Designing a nanobody against Host specificity protein A

The surface this nanobody covers is a patch of strands beside a helix, where aromatic side chains sit among positively charged ones. All structures and changes in binding described here are computed predictions, not laboratory measurements. Numbering is sequential along each chain and follows no antibody scheme.

Target: MSKFFVEYTHRKSGDGFQSHTLYQAINYHYCKRDYAQALDVHKFIRDFDRFDYEIFDEHGNHAAYFSLTLSEDMHLGKVASYIALFVVPKYRGNKEIAKLIKWYSERFAKTFGAKYIAKVKHVSPLKRIETYKEVK

Starting nanobody: QVQLQESGGGLVQAGGSLRLSCAASGTIVSINDVGWYRQAPGKEREFVATILRSGETLYADSVKGRFTISRDNAKNTVYLQMNSLKPEDTAVYYCAVDLSLRPGTQYWGQGTQVTVSS

The predicted pose of the binder on its target:
């Protein structure tokens, strides 16, 4: 039976990741891509007022991380948006990880009065699909 | 087993104040996120306020400036001070705890009635 722990930090606009967290993000999200572009994306992320979540396995190793911010949509009102969402490859497809991401995302949305959670799927460099899930 | 007991509800005139208490057993409030929710008849339960394990407090827009959440770690109790009460604050108020040591696990109290007369 796998046991996971969740840590989270409320970071205000301008507050960066801890240096270890930044190295983890670069290694898992951006090292297999244009490194200069990855650094620009990290600089962009730190400008959000956001909640940063880290999921750890029972040995203290990172299993996933995600960041949520609140935005306003002209049609939907308040929307909870993922700034980042990454599951460490070893844990991809793990149902407990998916359940925790969903649970904390819905808790964030309810706390900040967001009726919807936005997800972005990158189909190709020039095409992405943005979907909105209603929070019950 | 985790148990939460709310108290302090009652009937109060508009503009008045009440202080709700949520006494916890089977867990420690200071290591968890503990929040208050409310449900009026025929309406969905809505978020009111939470105190995070870090001590940071968060409030619904409808109660900001009127309600204050706090905790007393020695008594293992979380409070909701409700000032400038309005008839629209009438609801059953529930305390809930999100367990840090069992992520994704939440326990609820039985609720306490708050009635604000005009």
């Amino acid at each position: 039976m796998s046991k996971f722990f969740v840590e989270y930090t409320h970071r205000k606009s301008g507050d960066g990741f801890q240096s270890h967290t930044l190295y983890q993000a670069i290694n898992y999200h951006y090292c297999k891509r244009d490194y200069a572009q990855a650094l620009d994306v990290h600089k962009f992320i730190r400008d959000f007022d956001r909640f940063d979540y880290e999921i750890f396995d029972e040995h203290g190793n990172h299993a996933a991380y995600f960041s949520l911010t609140l935005s306003e949509d002209m049609h939907l009102g308040k929307v909870a948006s993922y700034i980042a969402l990454f599951v460490v490859p070893k844990y991809r497809g793990n149902k407990e990880i998916a359940k925790l991401i969903k649970w904390y995302s819905e808790r964030f949305a309810k706390t900040f009065g967001a009726k919807y959670i936005a997800k972005v799927k990158h189909v190709s460099p020039l095409k992405r699909i943005e979907t909105y899930k209603e929070v019950k | 087993q985790v148990q939460l007991q709310e108290s302090g509800g009652g009937l109060v005139q508009a503009g008045g104040s009440l202080r709700l208490s949520c006494a916890a057993s089977g867990t420690i409030v200071s290591i968890n996120d503990v929040g208050w929710y409310r449900q009026a008849p025929g309406k969905e339960r809505e978020f009111v306020a939470t105190i995070l394990r870090s001590g940071e407090t968060l409030y619904a827009d409808s109660v900001k400036g009127r309600f204050t959440i706090s905790r007393d770690n020695a008594k293992n109790t979380v409070y909701l001070q409700m000032n400038s009460l309005k008839p629209e604050d009438t609801a059953v108020y529930y305390c809930a705890v999100d367990l840090s040591l069992r992520p994704g696990t939440q326990y609820w109290g039985q609720g306490t009635q708050v009635t604000v007369s005009s």

At the start, the binder's CDR1 and CDR2 meet the target's strands around Tyr8, His10 and Phe51. CDR3 reaches target Phe5 and Val6 and the helix carrying Trp103, Tyr104 and Arg107. Each mutant is built on the best design so far and compared with it.

1. The binder takes Arg53→Lys in CDR2 and Pro103→Arg in CDR3. Arg53 hydrogen-bonds to the target's Val6 backbone and lies against its Tyr8, while Pro103 rests on target Phe5, Val6 and Tyr104. The modelled interaction gets much weaker, with no reliable binding position. Lysine lacks arginine's flat tip, and arginine may suit proline's nonpolar seat poorly.

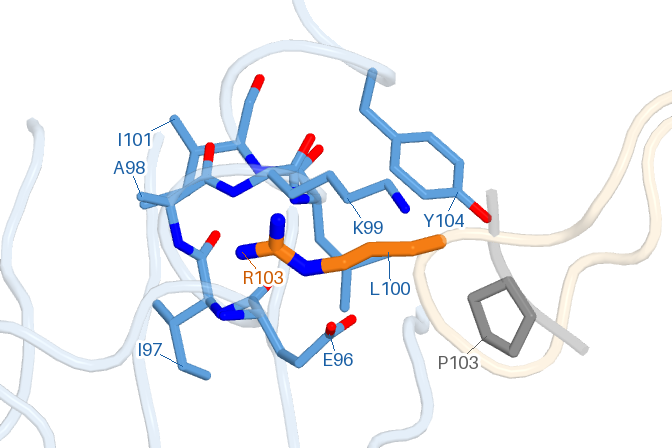
Pro103→Arg overlaid on the earlier pose near target Leu100 and Tyr104, with the old side chain gray, the new one orange and target residues blue. Each close-up shows one of several predicted models, with close polar atoms joined by dashes; the text follows the consensus of the predictions, so the two can differ.

2. Arg53→Ser and Pro103→Thr alter the same binder sites, joined by Leu58→Arg in CDR2, where leucine touches target Thr111 and Phe112. This mutant comes out far behind in the prediction and has no dependable pose. Lost packing or a charge beside nonpolar groups could be responsible.

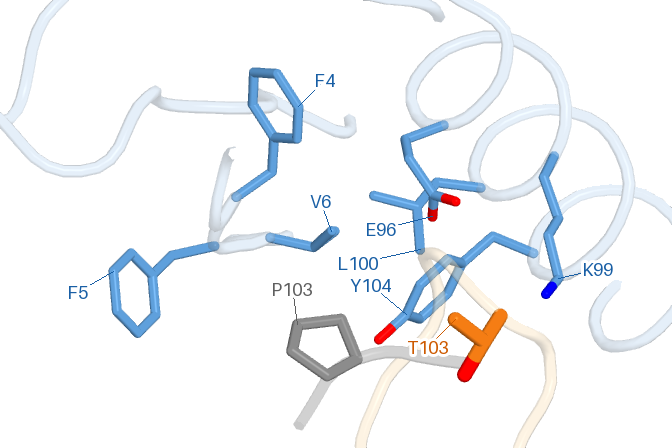
Pro103→Thr overlaid on the earlier pose near target Phe5, Val6 and Tyr104.

3. CDR3 receives Ser100→Asp, Pro103→Phe and Gln106→Asn. Besides the proline's contacts, Ser100 grazes target Phe5, and Gln106 brushes target Trp103 and Arg107. The modelled interface deteriorates sharply, leaving its geometry uncertain. Phenylalanine is nonpolar too, so proline's compact shape or rigidity may matter, although the other substitutions could contribute.

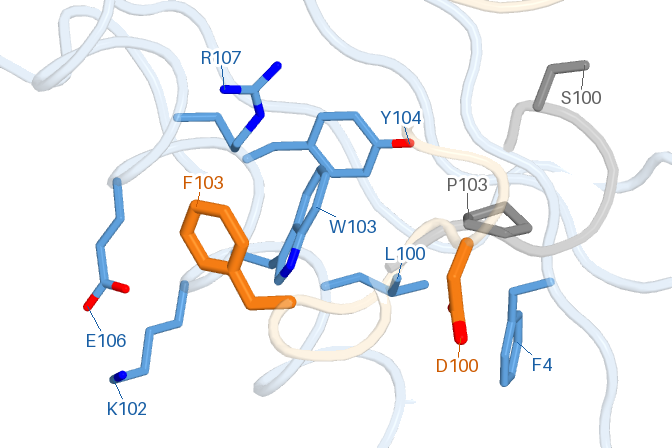
Pro103→Phe and Ser100→Asp overlaid on the earlier pose near target Phe4, Trp103 and Tyr104.

4. Arg53→Leu replaces the binder's contact with target Val6 and Tyr8. With it comes Asp98→Gln in CDR3, where aspartate touches target Trp103 and forms a salt bridge with Arg107. The modelled interaction is far weaker, and no convincing pose emerges. Neutral glutamine cannot keep the salt bridge and leucine's side chain cannot hydrogen-bond, so either may hurt.

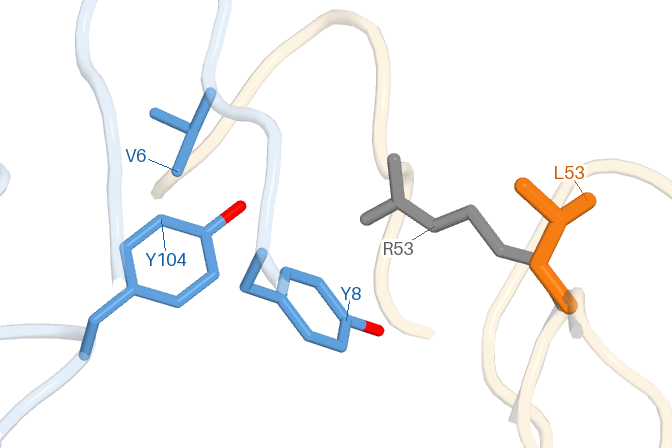
Arg53→Leu overlaid on the earlier pose near target Val6, Tyr8 and Tyr104.

5. Leu58→Ile and Tyr59→Glu change neighbours in CDR2. The leucine sits against target Thr111 and Phe112, while the tyrosine has no lasting target contact. The modelled interface improves, and both substitutions are carried forward. Ile58 touches the same two residues and Glu59 makes no steady contact, so the contacts do not explain the gain.

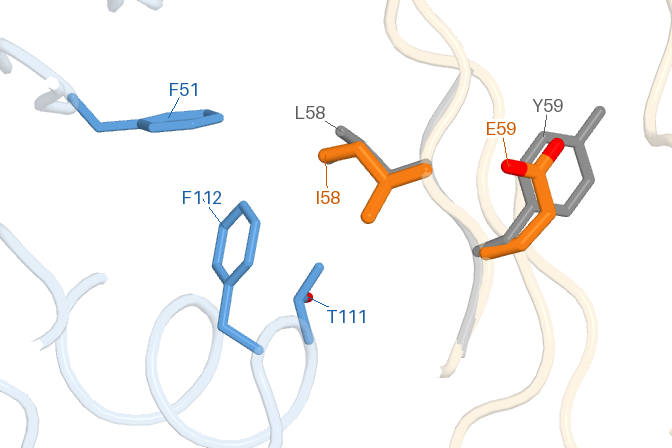
Leu58→Ile and Tyr59→Glu with target Phe51, Thr111 and Phe112.

6. Arg53→Glu reverses the binder's charge against target Tyr8, and Ile58→Leu restores the original residue beside target Thr111 and Phe112. In the prediction this pair falls far behind, without a trustworthy pose. Since the starting design accommodates leucine, the charge reversal is the likelier cause.

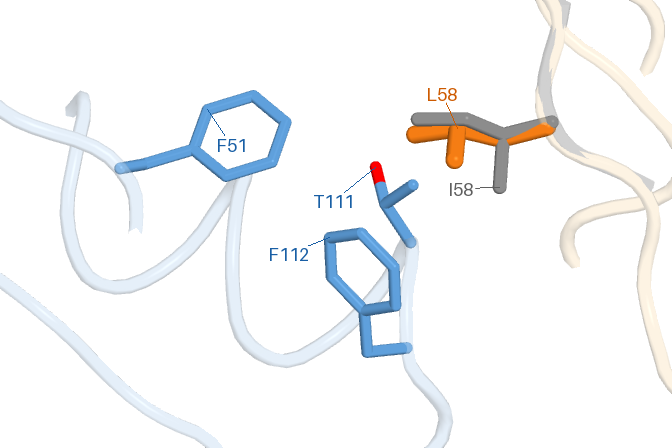
Ile58→Leu overlaid on the earlier pose near target Phe51, Thr111 and Phe112.

7. Arg102→Val, Pro103→Glu and Gly104→Met rewrite a stretch of CDR3. Arg102 has no steady partner, Pro103 lies on target Phe5, Val6 and Tyr104, and Gly104 makes a backbone hydrogen bond to target Trp103. The modelled interaction weakens greatly, and the binder's placement becomes unreliable. Proline and glycine both have unusual backbone preferences, so replacing them may reshape the loop.

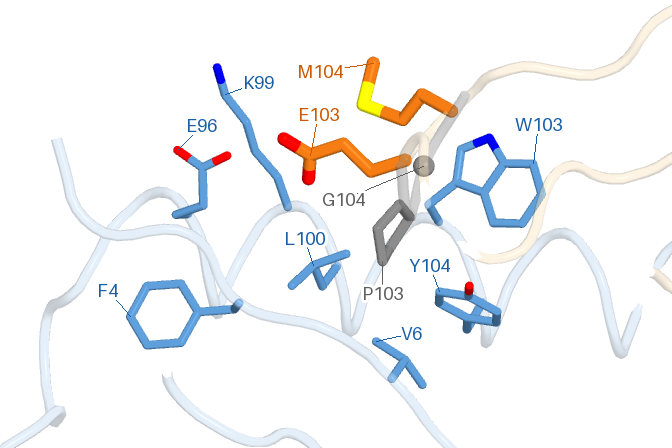
Pro103→Glu and Gly104→Met near target Val6, Leu100, Trp103 and Tyr104.

8. Asp33→Val in CDR1 is paired with Ile58→Asn. The aspartate hydrogen-bonds to and rests against target Tyr8, and the isoleucine touches target Thr111 and Phe112. The modelled interface deteriorates badly, with no settled pose. Both sites are plausibly mismatched, as valine loses a hydrogen bond and asparagine brings a polar group to a largely nonpolar spot.

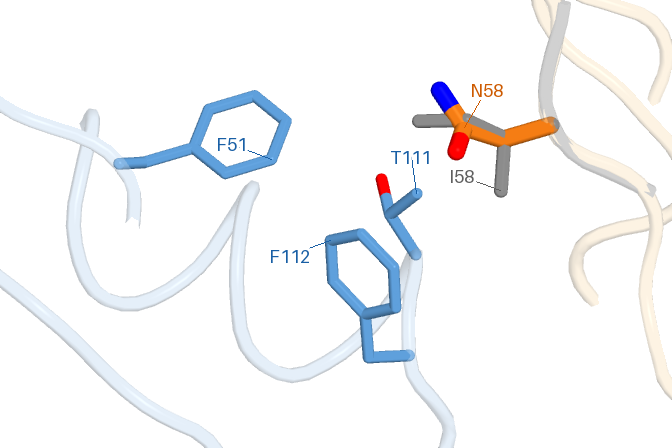
Ile58→Asn overlaid on the earlier pose near target Phe51, Thr111 and Phe112.

9. Ile58→Phe enlarges the binder residue on target Thr111 and Phe112, and Asp98→Glu lengthens the one facing target Trp103 and Arg107. The modelled interaction gets stronger, making this the best design so far. Phe58 keeps both contacts and also reaches target His10 and Phe51. Glu98 retains the salt bridge, lies against Arg107 and adds a hydrogen bond to Trp103. Elsewhere, binder Asp33 gains a salt bridge with Arg107, Arg53 hydrogen-bonds to Tyr8 and Gln106 settles against Trp103, while Leu52 leaves Tyr8. Fuller aromatic packing and the longer acid may both help.

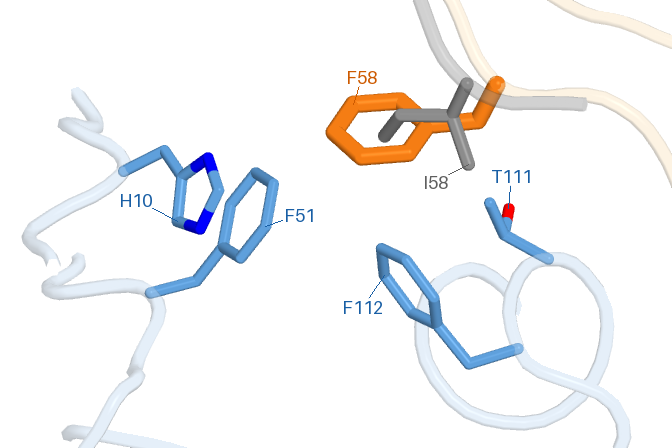
Ile58→Phe with target His10, Phe51, Thr111 and Phe112.

10. CDR3 takes Pro103→Met and Gly104→Ser. The proline now rests on target Phe5 and Val6, and the glycine only skims target Leu100, Trp103 and Tyr104. The mutant lands far behind in the prediction, its pose unresolved. Methionine keeps the nonpolar character and serine is small, which again suggests that loop shape matters.

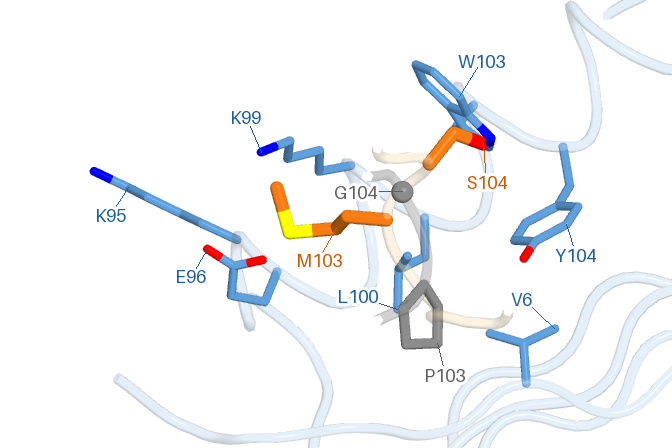
Pro103→Met and Gly104→Ser overlaid on the earlier pose near target Val6, Trp103 and Tyr104.

11. Glu98→Ala shortens the binder residue engaging target Trp103 and Arg107, while Leu101→Phe enlarges a CDR3 residue that grazes target Phe5. A much weaker modelled interaction follows, with no credible pose. Losing the acid's salt bridge and hydrogen bond is a likely reason, though the added ring could also crowd the loop.

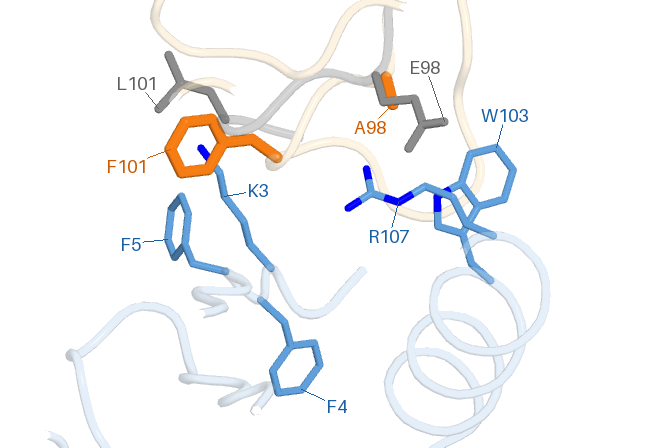
Glu98→Ala and Leu101→Phe overlaid on the earlier pose near target Phe5, Trp103 and Arg107.

12. Arg53→Phe replaces the binder side chain that touches and hydrogen-bonds to target Tyr8. Gly104→Val adds bulk where the binder skims target Leu100, Trp103 and Tyr104. The modelled interface deteriorates severely, and its arrangement is uncertain. A ring may not stand in for arginine, or branched valine may strain the loop.

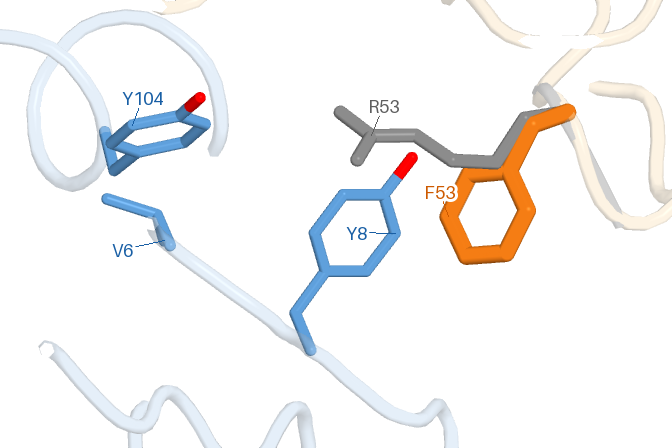
Arg53→Phe overlaid on the earlier pose near target Val6, Tyr8 and Tyr104.

13. Arg53→Lys keeps the binder's positive charge at target Tyr8, and Gly104→Asp places an acid beside the target helix. The prediction puts this mutant far behind, with no firm pose. Charge alone may be insufficient at position 53, but losing the glycine could equally explain the result.

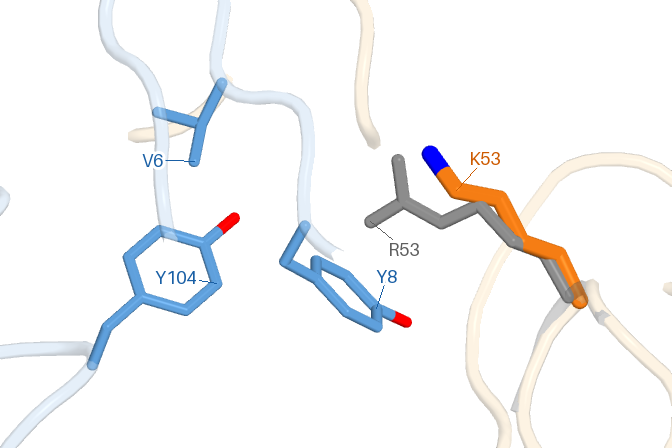
Arg53→Lys overlaid on the earlier pose near target Val6, Tyr8 and Tyr104.

14. Glu98→Asp, Ser100→Thr and Gln106→Arg all lie in CDR3. The glutamate engages target Trp103 and Arg107, the serine grazes target Phe5, and the glutamine lies against Trp103. The modelled interface improves, and all three are kept. Asp98 holds the salt bridge and touches Trp103 without the hydrogen bond, Thr100 still grazes Phe5, and Arg106 rests on Trp103. Binder Asp33 now also lies against Arg107 and Leu52 returns to Tyr8, while Arg53 loses its hydrogen bond and Phe58 leaves Thr111. Arginine against tryptophan could provide a cation–π interaction, but no substitution can be credited alone.

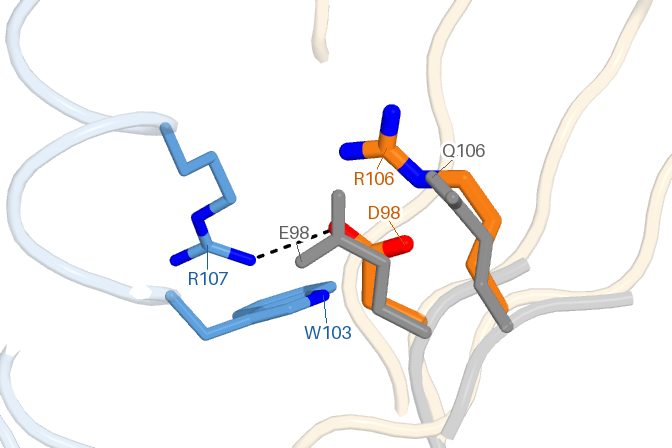
Glu98→Asp and Gln106→Arg with target Trp103 and Arg107.

15. Arg53→Gln changes the binder residue on target Tyr8, and Asp98→Trp changes the one at target Trp103 and Arg107. The modelled interaction becomes far weaker, with no dependable placement. Tryptophan cannot form the salt bridge and may be too bulky, while glutamine gives up arginine's reach and charge.

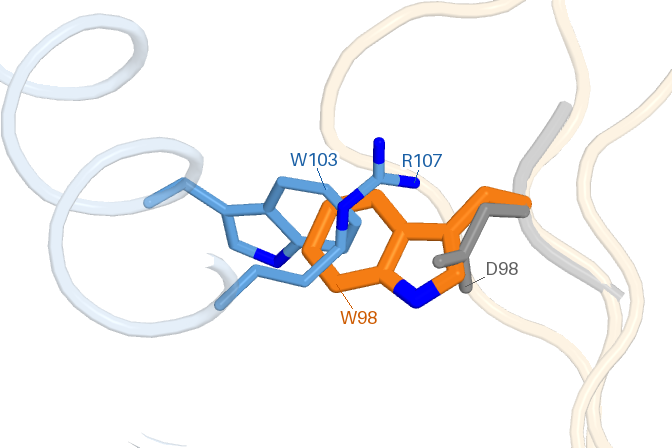
Asp98→Trp overlaid on the earlier pose near target Trp103 and Arg107.

Mutant 14 is the best overall, with a confidently modelled interface and a predicted interaction far stronger than the starting design's. Its net substitutions are Leu58→Phe, Tyr59→Glu, Ser100→Thr and Gln106→Arg.

Final nanobody: QVQLQESGGGLVQAGGSLRLSCAASGTIVSINDVGWYRQAPGKEREFVATILRSGETFEADSVKGRFTISRDNAKNTVYLQMNSLKPEDTAVYYCAVDLTLRPGTRYWGQGTQVTVSS

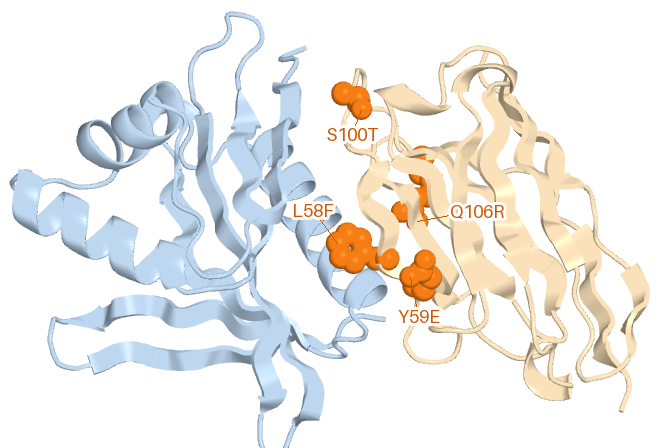
The final complex, with the target pale blue, the binder pale orange and side chains that differ from the start as orange spheres.

For this target, the predictions favor acids at binder positions 33 and 98 to meet target Arg107, with either aspartate or glutamate at 98. Position 58 suits a nonpolar side chain, and phenylalanine there reaches target His10, Phe51 and Phe112. The favored design also places Arg53 and Leu52 on target Tyr8, Pro103 on target Phe5 and Val6, and Arg106 on target Trp103. Binder Phe47, Glu56 and Asp61, never varied, complete the interface at target Lys110 and Thr111, His10, and Lys78 respectively.

The predictions argue against removing either acid, making position 58 polar, or replacing binder Arg53, Pro103 or Gly104. Every mutant doing so falls far behind, but each carries several substitutions, so these warnings are inferred from recurring patterns and are weakest for Asp33, which is changed only once.